The starting design, a 94-residue minibinder, had no well-defined modelled position on its target, a winged helix-turn-helix transcriptional regulator from Chloroflexota. All structures and effects described here are predictions from a structural model, and none was verified by experiment.

Target sequence: MRIDIMGFMMIDAQTLQFAKAIADDTRQQIMTHLCCVWLSVSEIVEKLDGRVNQPTVSHHLKKLEEVDLVQVRQEGRSRLYTLNQERVTVCCGRLLVQFAPDYVSNVVPLSQIAPVK

Starting binder sequence: YDSDDVIEVVFAIASFLLWLMKFLIKKASNFINDEVTSQLKRLKKKMWDLVKRFKEELRKDDDKLRAARKFFKEFVKLFIEFLKILREARKRAS

Predicted starting complex, target first:
Amino acid sequence: MRIDIMGFMMIDAQTLQFAKAIADDTRQQIMTHLCCVWLSVSEIVEKLDGRVNQPTVSHHLKKLEEVDLVQVRQEGRSRLYTLNQERVTVCCGRLLVQFAPDYVSNVVPLSQIAPVK
Amino acid sequence: YDSDDVIEVVFAIASFLLWLMKFLIKKASNFINDEVTSQLKRLKKKMWDLVKRFKEELRKDDDKLRAARKFFKEFVKLFIEFLKILREARKRAS
């Protein structure tokens, strides 16, 4: 198995953008709570036990929305968010193709590992 | 991108994959038993220990890209093993 130095030096901008978006501990916690449910910003703040205030949660959701890692739905006056599970799968696949191409054939969609609810 | 950007991306990818493993164990909880759960958690711990070792090697620092390549090779190998275990567990449950 070989991971080429040229592969590291040729990271495309989209891959870097996704990597930076997912590398934040707070954004990872938000994504975990958005698994298979639709939540408003205030509901996400409650799930985080007040550790992160509402403006900060809203900022992180905007970052996730910019890379399509969350889906947004308007219900009345509330915006609801949920995890974009297909986008997570695509992002995982892109990272493996870029950095470990020898293992690409071992990638499966998240729906094949964990059932969609 | 310079070597520091590459190191930042490697850490970001490692952080993402560790989060994904935690997420997948949670989603898989209804079709994996305690033995499989322990196996997956041991793999995750091994991968976390690799991250710690990588951080130590970066402090020595003369060849950061070589350290990153070595780390990432081992890290992804363990992640693929994790996915294979989950896939087999799901097949047995279906």
């Amino acid at each position: 198995m070989r991971i080429d130095i040229m592969g590291f030096m040729m990271i495309d901008a989209q891959t870097l953008q996704f990597a930076k978006a997912i590398a934040d501990d707070t954004r990872q916690q938000i994504m975990t709570h958005l698994c298979c449910v639709w939540l408003s910003v205030s509901e996400i703040v409650e799930k985080l036990d007040g550790r992160v205030n509402q403006p900060t949660v809203s900022h992180h959701l905007k970052k996730l929305e910019e890379v399509d890692l969350v889906q947004v739905r308007q219900e009345g006056r509330s915006r609801l968010y949920t995890l974009n599970q297909e986008r997570v799968t695509v992002c995982c696949g892109r990272l493996l193709v870029q950095f470990a191409p020898d293992y690409v054939s071992n990638v499966v969609p998240l729906s094949q590992i964990a059932p969609v609810k | 991108y310079d070597s520091d950007d590459v190191i930042e991306v490697v850490f970001a990818i490692a952080s993402f994959l560790l989060w994904l493993m935690k997420f997948l164990i949670k989603k898989a909880s209804n079709f994996i038993n305690d033995e499989v759960t322990s196996q997956l958690k041991r793999l995750k711990k091994k991968m976390w220990d690799l991250v710690k070792r990588f951080k130590e090697e970066l402090r020595k620092d003369d060849d950061k890209l070589r350290a990153a390549r070595k780390f990432f090779k081992e890290f992804v190998k363990l992640f693929i093993e994790f996915l294979k275990i989950l896939r087999e567990a799901r097949k047995r449950a279906s």

Each mutant was made from, and compared with, the best design so far, termed the incumbent. All mutations were in the binder.

Predicted affinity for the p.Ile13Phe/p.Lys27Ile mutant stayed about the same. Both mutations lay in helix 1, one enlarging a hydrophobic side chain and the other replacing a charged one. The binder remained without a reliable placement, so no contacts could be assigned, and the starting design stayed the incumbent.

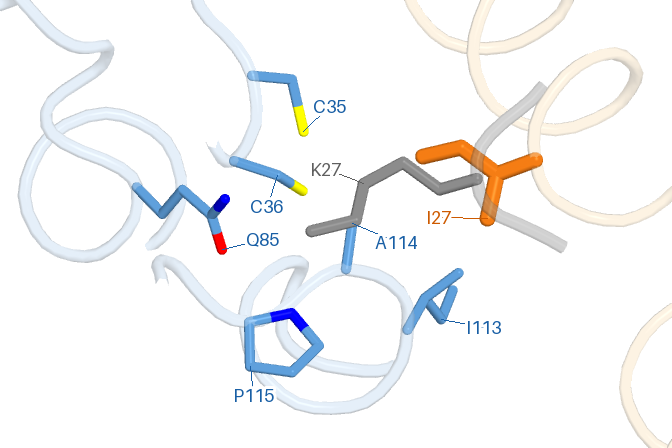
The binder's p.Lys27Ile mutation near target Cys35, Ile113 and Ala114, with the old side chain in gray, the new one in orange and target residues in blue. Dashes in these pictures mark polar contacts in a single prediction; the text goes by what most predictions agree on, which may be fewer bonds.

p.Arg69His/p.Lys77Arg left predicted binding essentially unchanged. These helix 3 mutations shortened one basic side chain to an imidazole and kept the positive charge of the other. The binder's position was still uncertain, and neither was retained.

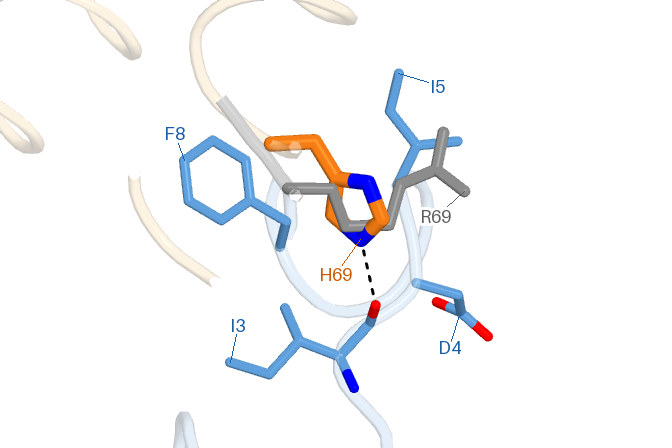
The p.Arg69His mutation with target Ile3, Asp4, Ile5 and Phe8.

Modelled affinity after p.Tyr1Met/p.Ala12Met/p.Lys27Leu was about the same as before. Placing flexible nonpolar side chains at the N-terminus and along helix 1 did not settle the binder on the target, and the set was dropped.

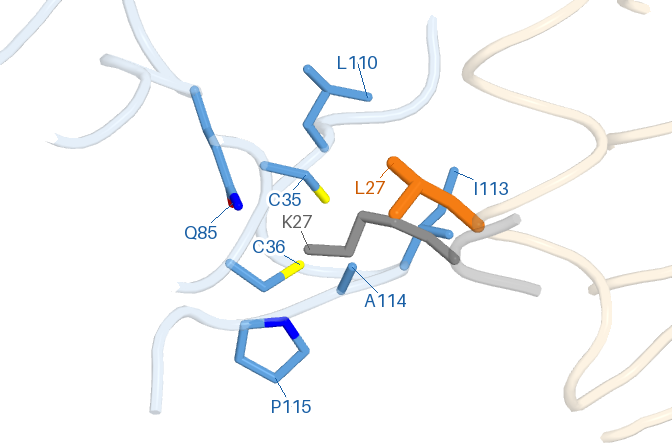
The p.Lys27Leu mutation with target Cys35, Leu110, Ile113 and Ala114.

p.Lys77Tyr amounted to a predicted improvement. The binder now adopted a defined pose, in which Tyr77 of helix 3 lay against the target's N-terminal Met1. An aromatic ring offers methionine a broad nonpolar face, which may be why tyrosine helped where lysine and arginine had not, although this contact hardly explained the settling of the whole binder. The mutant became the incumbent.

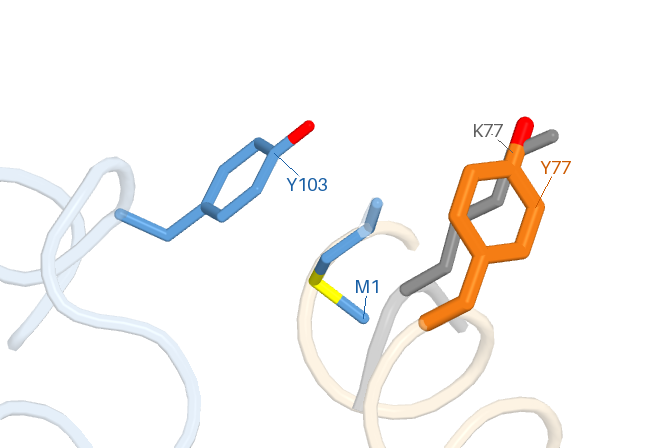
The p.Lys77Tyr mutation with target Met1 and Tyr103.

p.Trp19Thr left the design a weaker predicted binder. Trp19, in helix 1, had rested against target Gln28 and Met31 and formed hydrogen bonds with the Gln28 backbone and with Thr32. With threonine, the pose became uncertain again. A small hydroxyl-bearing side chain presumably could not replace the reach and surface of the indole, and Trp19 was kept.

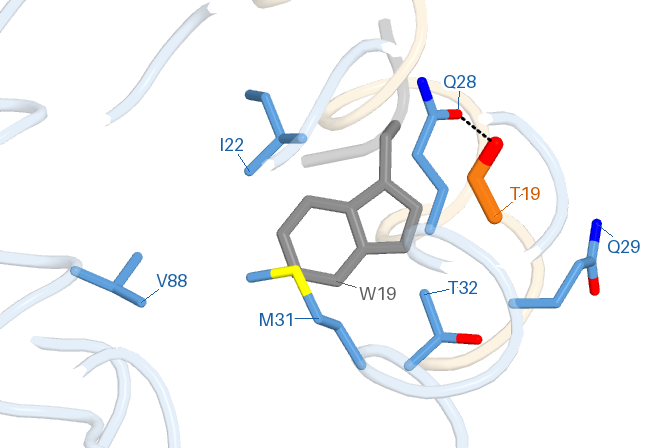
The p.Trp19Thr mutation with target Gln28, Met31 and Thr32.

Following p.Phe23Ala, the complex was predicted to be far less stable. Phe23, one helical turn beyond Trp19, had lain against target Cys35 and Leu110, linking a helix to the C-terminal loop. Reducing it to a methyl group probably emptied this hydrophobic site, and the binder could no longer be placed reliably. The mutation was discarded.

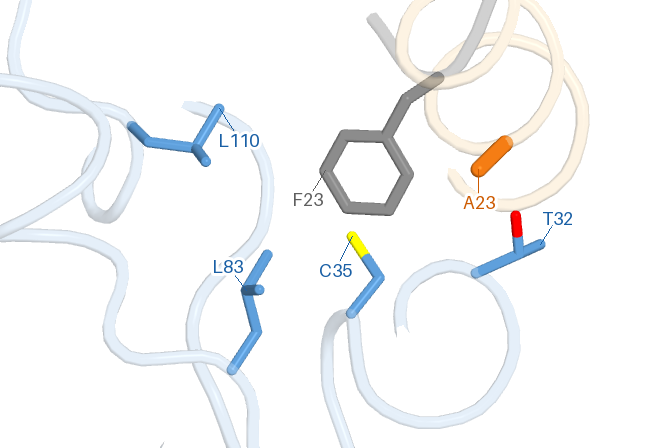
The p.Phe23Ala mutation with target Thr32, Cys35, Leu83 and Leu110.

Predicted affinity rose for the p.Ala12Asp/p.Leu20Tyr/p.Arg87Asn mutant. In helix 1, Ala12 had touched only target Ala19, whereas Asp12 also reached Ala23 and formed a salt bridge with Lys20. Binder Tyr20 kept the leucine's contact with target Cys92 and extended to Val88 and Leu110. In helix 3, position 87 exchanged a hydrogen bond to the target's Ser105 backbone for packing against Val108. Elsewhere, binder Trp19 gained target Val88 and binder Lys27 hydrogen-bonded to Gln85, while some packing on target Ile113 and Ala114 was lost. Charge pairing and broader hydrophobic coverage were both plausible contributors, but could not be separated. All three mutations were carried forward.

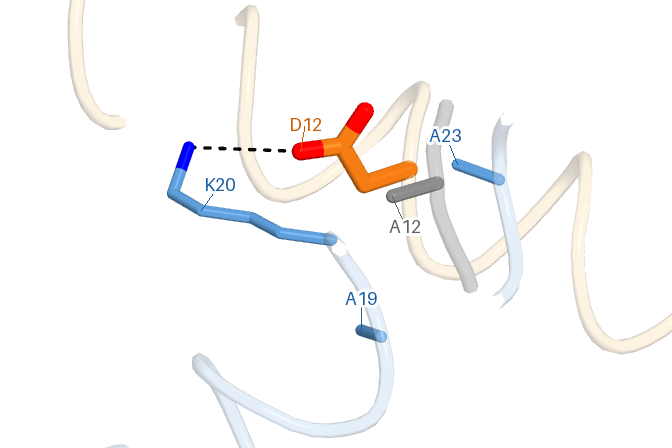
The p.Ala12Asp mutation with target Ala19, Lys20 and Ala23.

p.Ile13Met/p.Phe72Met/p.Tyr77Phe weakened predicted binding. Met13 preserved the isoleucine's contacts with target Leu95 and Phe99 and added Ile11. In helix 3, however, Met72 kept target Phe99 but lost Phe8, and Phe77 had no persistent partner where tyrosine had met Met1. Binder Asp12 also lost its packing on target Lys20, and binder Ser15 lost its Ala23 contact and its backbone hydrogen bond to Gln28. A looser hold on the target's N-terminal segment may have mattered, though no single mutation could be blamed. The incumbent stood.

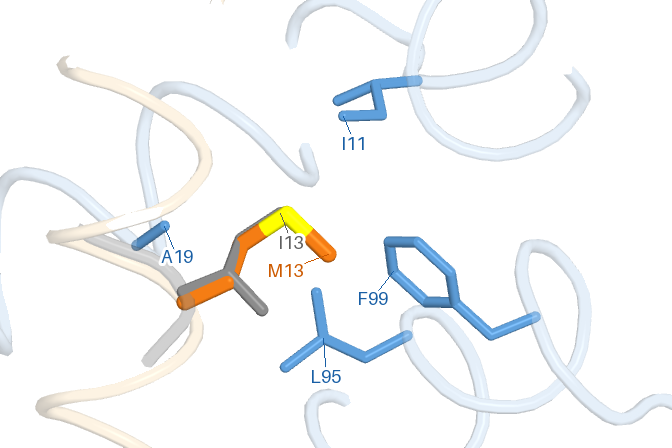
The p.Ile13Met mutation with target Ile11, Ala19, Leu95 and Phe99.

Modelled affinity after p.Lys26Met was essentially unchanged. Lys26, in helix 1, had only grazed target Thr32 and Val116, whereas methionine settled against Thr32 and Cys35. This closer packing brought no clear benefit, and the mutation was not adopted.

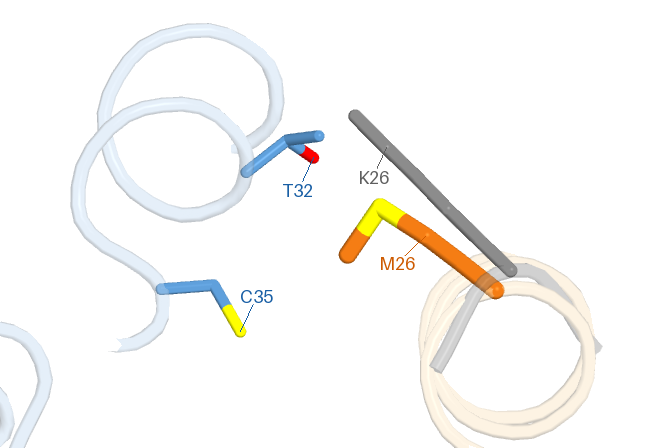
The p.Lys26Met mutation with target Thr32 and Cys35.

p.Lys27Leu amounted to a predicted improvement. Lys27 had lain against target Cys35, Leu110 and Ile113, with hydrogen bonds to Gln85 and to the backbones of Leu110 and Ile113. Leucine gave up those bonds and packed against Cys35, Ile113 and Ala114. Binder Leu86 gained target Val108, while binder Ile13 lost Phe99. Avoiding a charge among largely nonpolar neighbours may have outweighed the lost bonds. The earlier mutants with leucine or isoleucine here had shown no gain, but they carried other mutations and lacked a defined pose. This mutant became the incumbent.

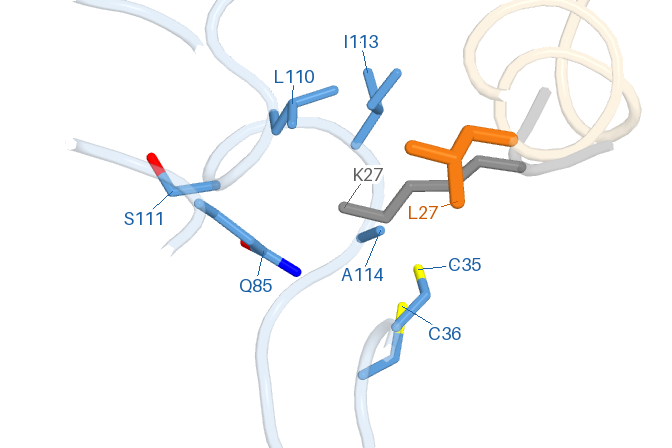
The p.Lys27Leu mutation with target Cys35, Gln85, Leu110, Ile113 and Ala114.

p.Asp12His made the design a weaker predicted binder. Histidine touched the same target residues as aspartate: Ala19, Lys20 and Ala23. Other contacts lapsed, namely binder Tyr1 with target Leu16, Trp19 with Ile22, and Ile80 with Ala100. A small acidic group may have suited the neighbourhood of Lys20 better than a bulkier ring, although the incumbent no longer showed the salt bridge. Asp12 was kept.

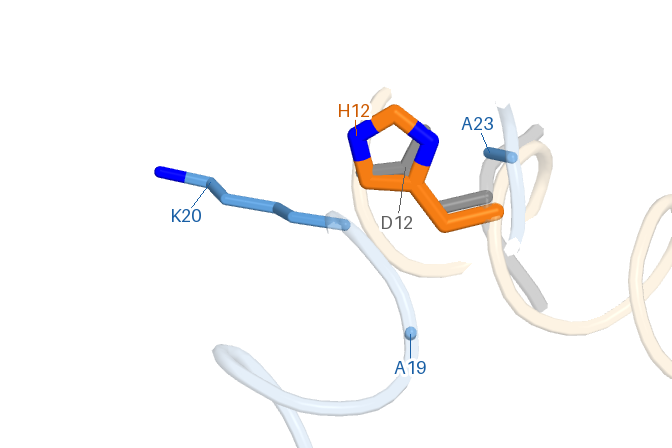
The p.Asp12His mutation with target Ala19, Lys20 and Ala23.

Following p.Leu83Tyr, the modelled complex was much less stable. Leu83, in helix 3, had rested on target Asn106, and tyrosine reached Val107 and Val108 as well. Binder Leu86 lost its own contact with Val108, while binder Leu27 gained Leu110. The ring may have crowded this stretch of the target, but the contacts did not account for so large a decline. The mutation was rejected.

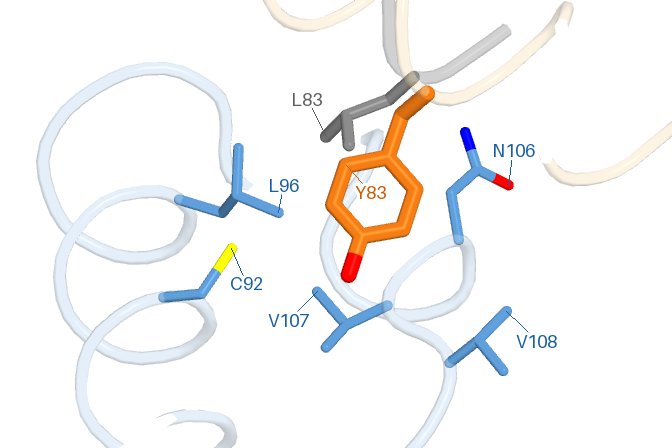
The p.Leu83Tyr mutation with target Asn106, Val107 and Val108.

Predicted affinity fell for the p.Leu83Gln mutant. Glutamine traded the packing on target Asn106 for a hydrogen bond to the Val108 backbone. Binder Tyr1 shifted from target Ile3 to Ile11 and binder Ile13 regained Phe99, while Asp12 lost target Lys20 and Phe72 lost Met9. Together with the tyrosine result, this suggested that position 83 preferred a compact, nonpolar side chain to a larger or more polar one. Leucine remained.

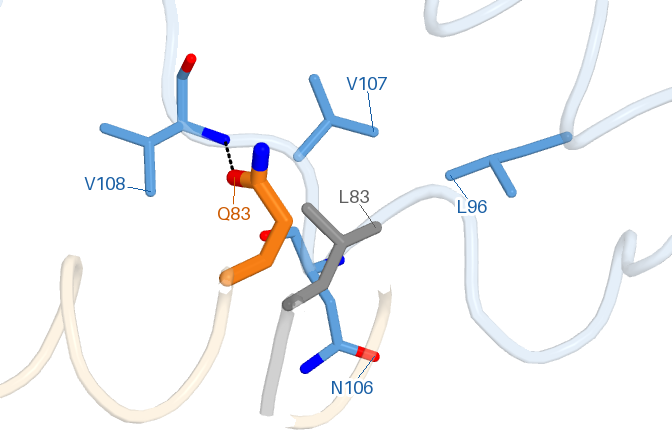
The p.Leu83Gln mutation with target Leu96, Asn106 and Val108.

p.Val9Phe/p.Val76Ile strengthened predicted binding. In helix 1, Val9 had touched target Ile5 and Leu16, whereas Phe9 spread across Ile11, Thr15, Leu16, Ala19 and Phe99. In helix 3, position 76 moved from target Phe99 to Ile3. Binder Tyr1 left Ile3 to pack against target Ile11 and hydrogen-bond to its backbone. Binder Ile13 gained target Ala19, while Asp12 lost Lys20 and Phe72 lost Met9. The larger side chains probably filled this hydrophobic region more completely, though neither was tested alone. Both entered the incumbent.

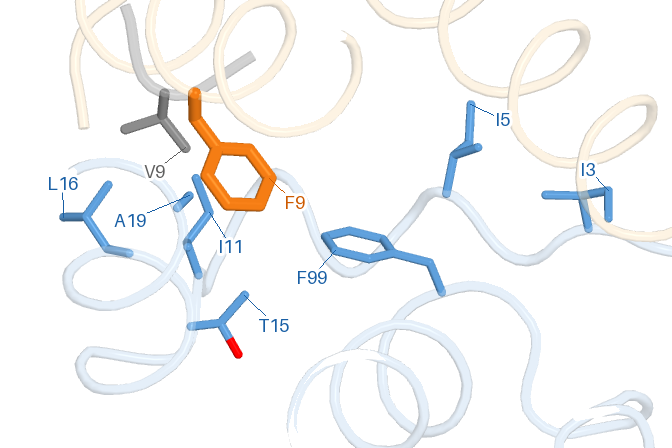
The p.Val9Phe mutation with target Ile11, Thr15, Leu16, Ala19 and Phe99.

Modelled affinity after p.Tyr20Val was sharply reduced. Tyr20 had spanned target Val88, Cys92 and Leu110, but valine reached only Cys92. Binder Phe16 and Leu24 picked up Val88 and Leu110, respectively, and Ile80 gained Leu96. However, binder Phe79 lost Cys92, and hydrogen bonds from binder Ser15 and Asn87 to the target backbone disappeared. Valine was probably too short to bridge the target's helix and C-terminal loop, and its neighbours did not make up the difference. Tyr20 was retained.

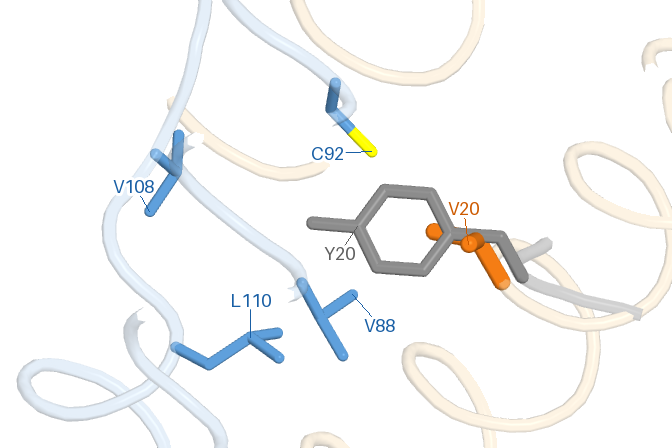
The p.Tyr20Val mutation with target Val88, Cys92 and Leu110.

p.Lys26Met, in the current background, amounted to a predicted improvement. Methionine packed against target Thr32, which lysine had only brushed. Binder Phe23 also gained Thr32, while binder Ser15 lost its hydrogen bond to the Ala23 backbone. An uncharged side chain may have allowed closer packing around the threonine. Because the same mutation had been neutral earlier, its benefit apparently depended on the intervening mutations, and the contacts did not show how. The mutant became the incumbent.

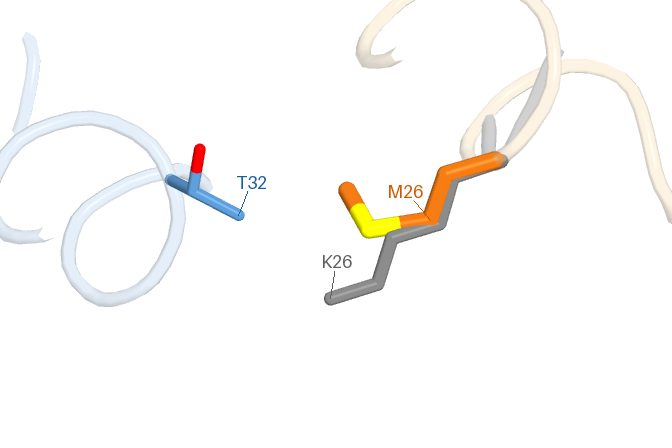
The p.Lys26Met mutation with target Thr32.

The best design overall was p.Val9Phe/p.Ala12Asp/p.Leu20Tyr/p.Lys26Met/p.Lys27Leu/p.Val76Ile/p.Lys77Tyr/p.Arg87Asn. It was predicted to bind far better than the starting design, through a well-defined interface formed mainly by helices 1 and 3.

Final binder sequence: YDSDDVIEFVFDIASFLLWYMKFLIMLASNFINDEVTSQLKRLKKKMWDLVKRFKEELRKDDDKLRAARKFFKEFIYLFIEFLKILNEARKRAS

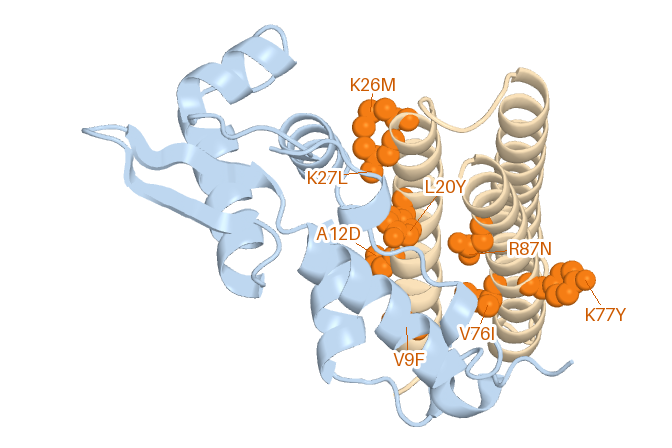
The final complex, with the target in pale blue, the binder in pale orange and side chains that differ from the start as orange spheres.

Overall, the predictions favored a broad hydrophobic face with large aromatic residues at the centre of helix 1. Binder Trp19 packed on target Ile22, Met31 and Val88 and hydrogen-bonded to Gln28 and Thr32. Binder Tyr20 covered target Val88, Cys92 and Leu110, and Phe23 covered Thr32, Cys35, Leu83 and Leu110. Uncharged Met26 and Leu27 extended this face to target Thr32 and Ile113 once the surrounding interface was in place. Nearer the start of the helix, the predictions favored aspartate over histidine at position 12, and Phe9 against target Ile11, Leu16 and Phe99, the latter tested only together with Ile76. On helix 3, they favored Tyr77 against the target's N-terminus and leucine at position 83 against target Asn106.

The changes to avoid were small side chains at binder positions 19, 20 and 23, and bulky or polar replacements at position 83. An added contact or hydrogen bond did not by itself signal stronger predicted binding, and a mutation that was neutral in one background could still help in another.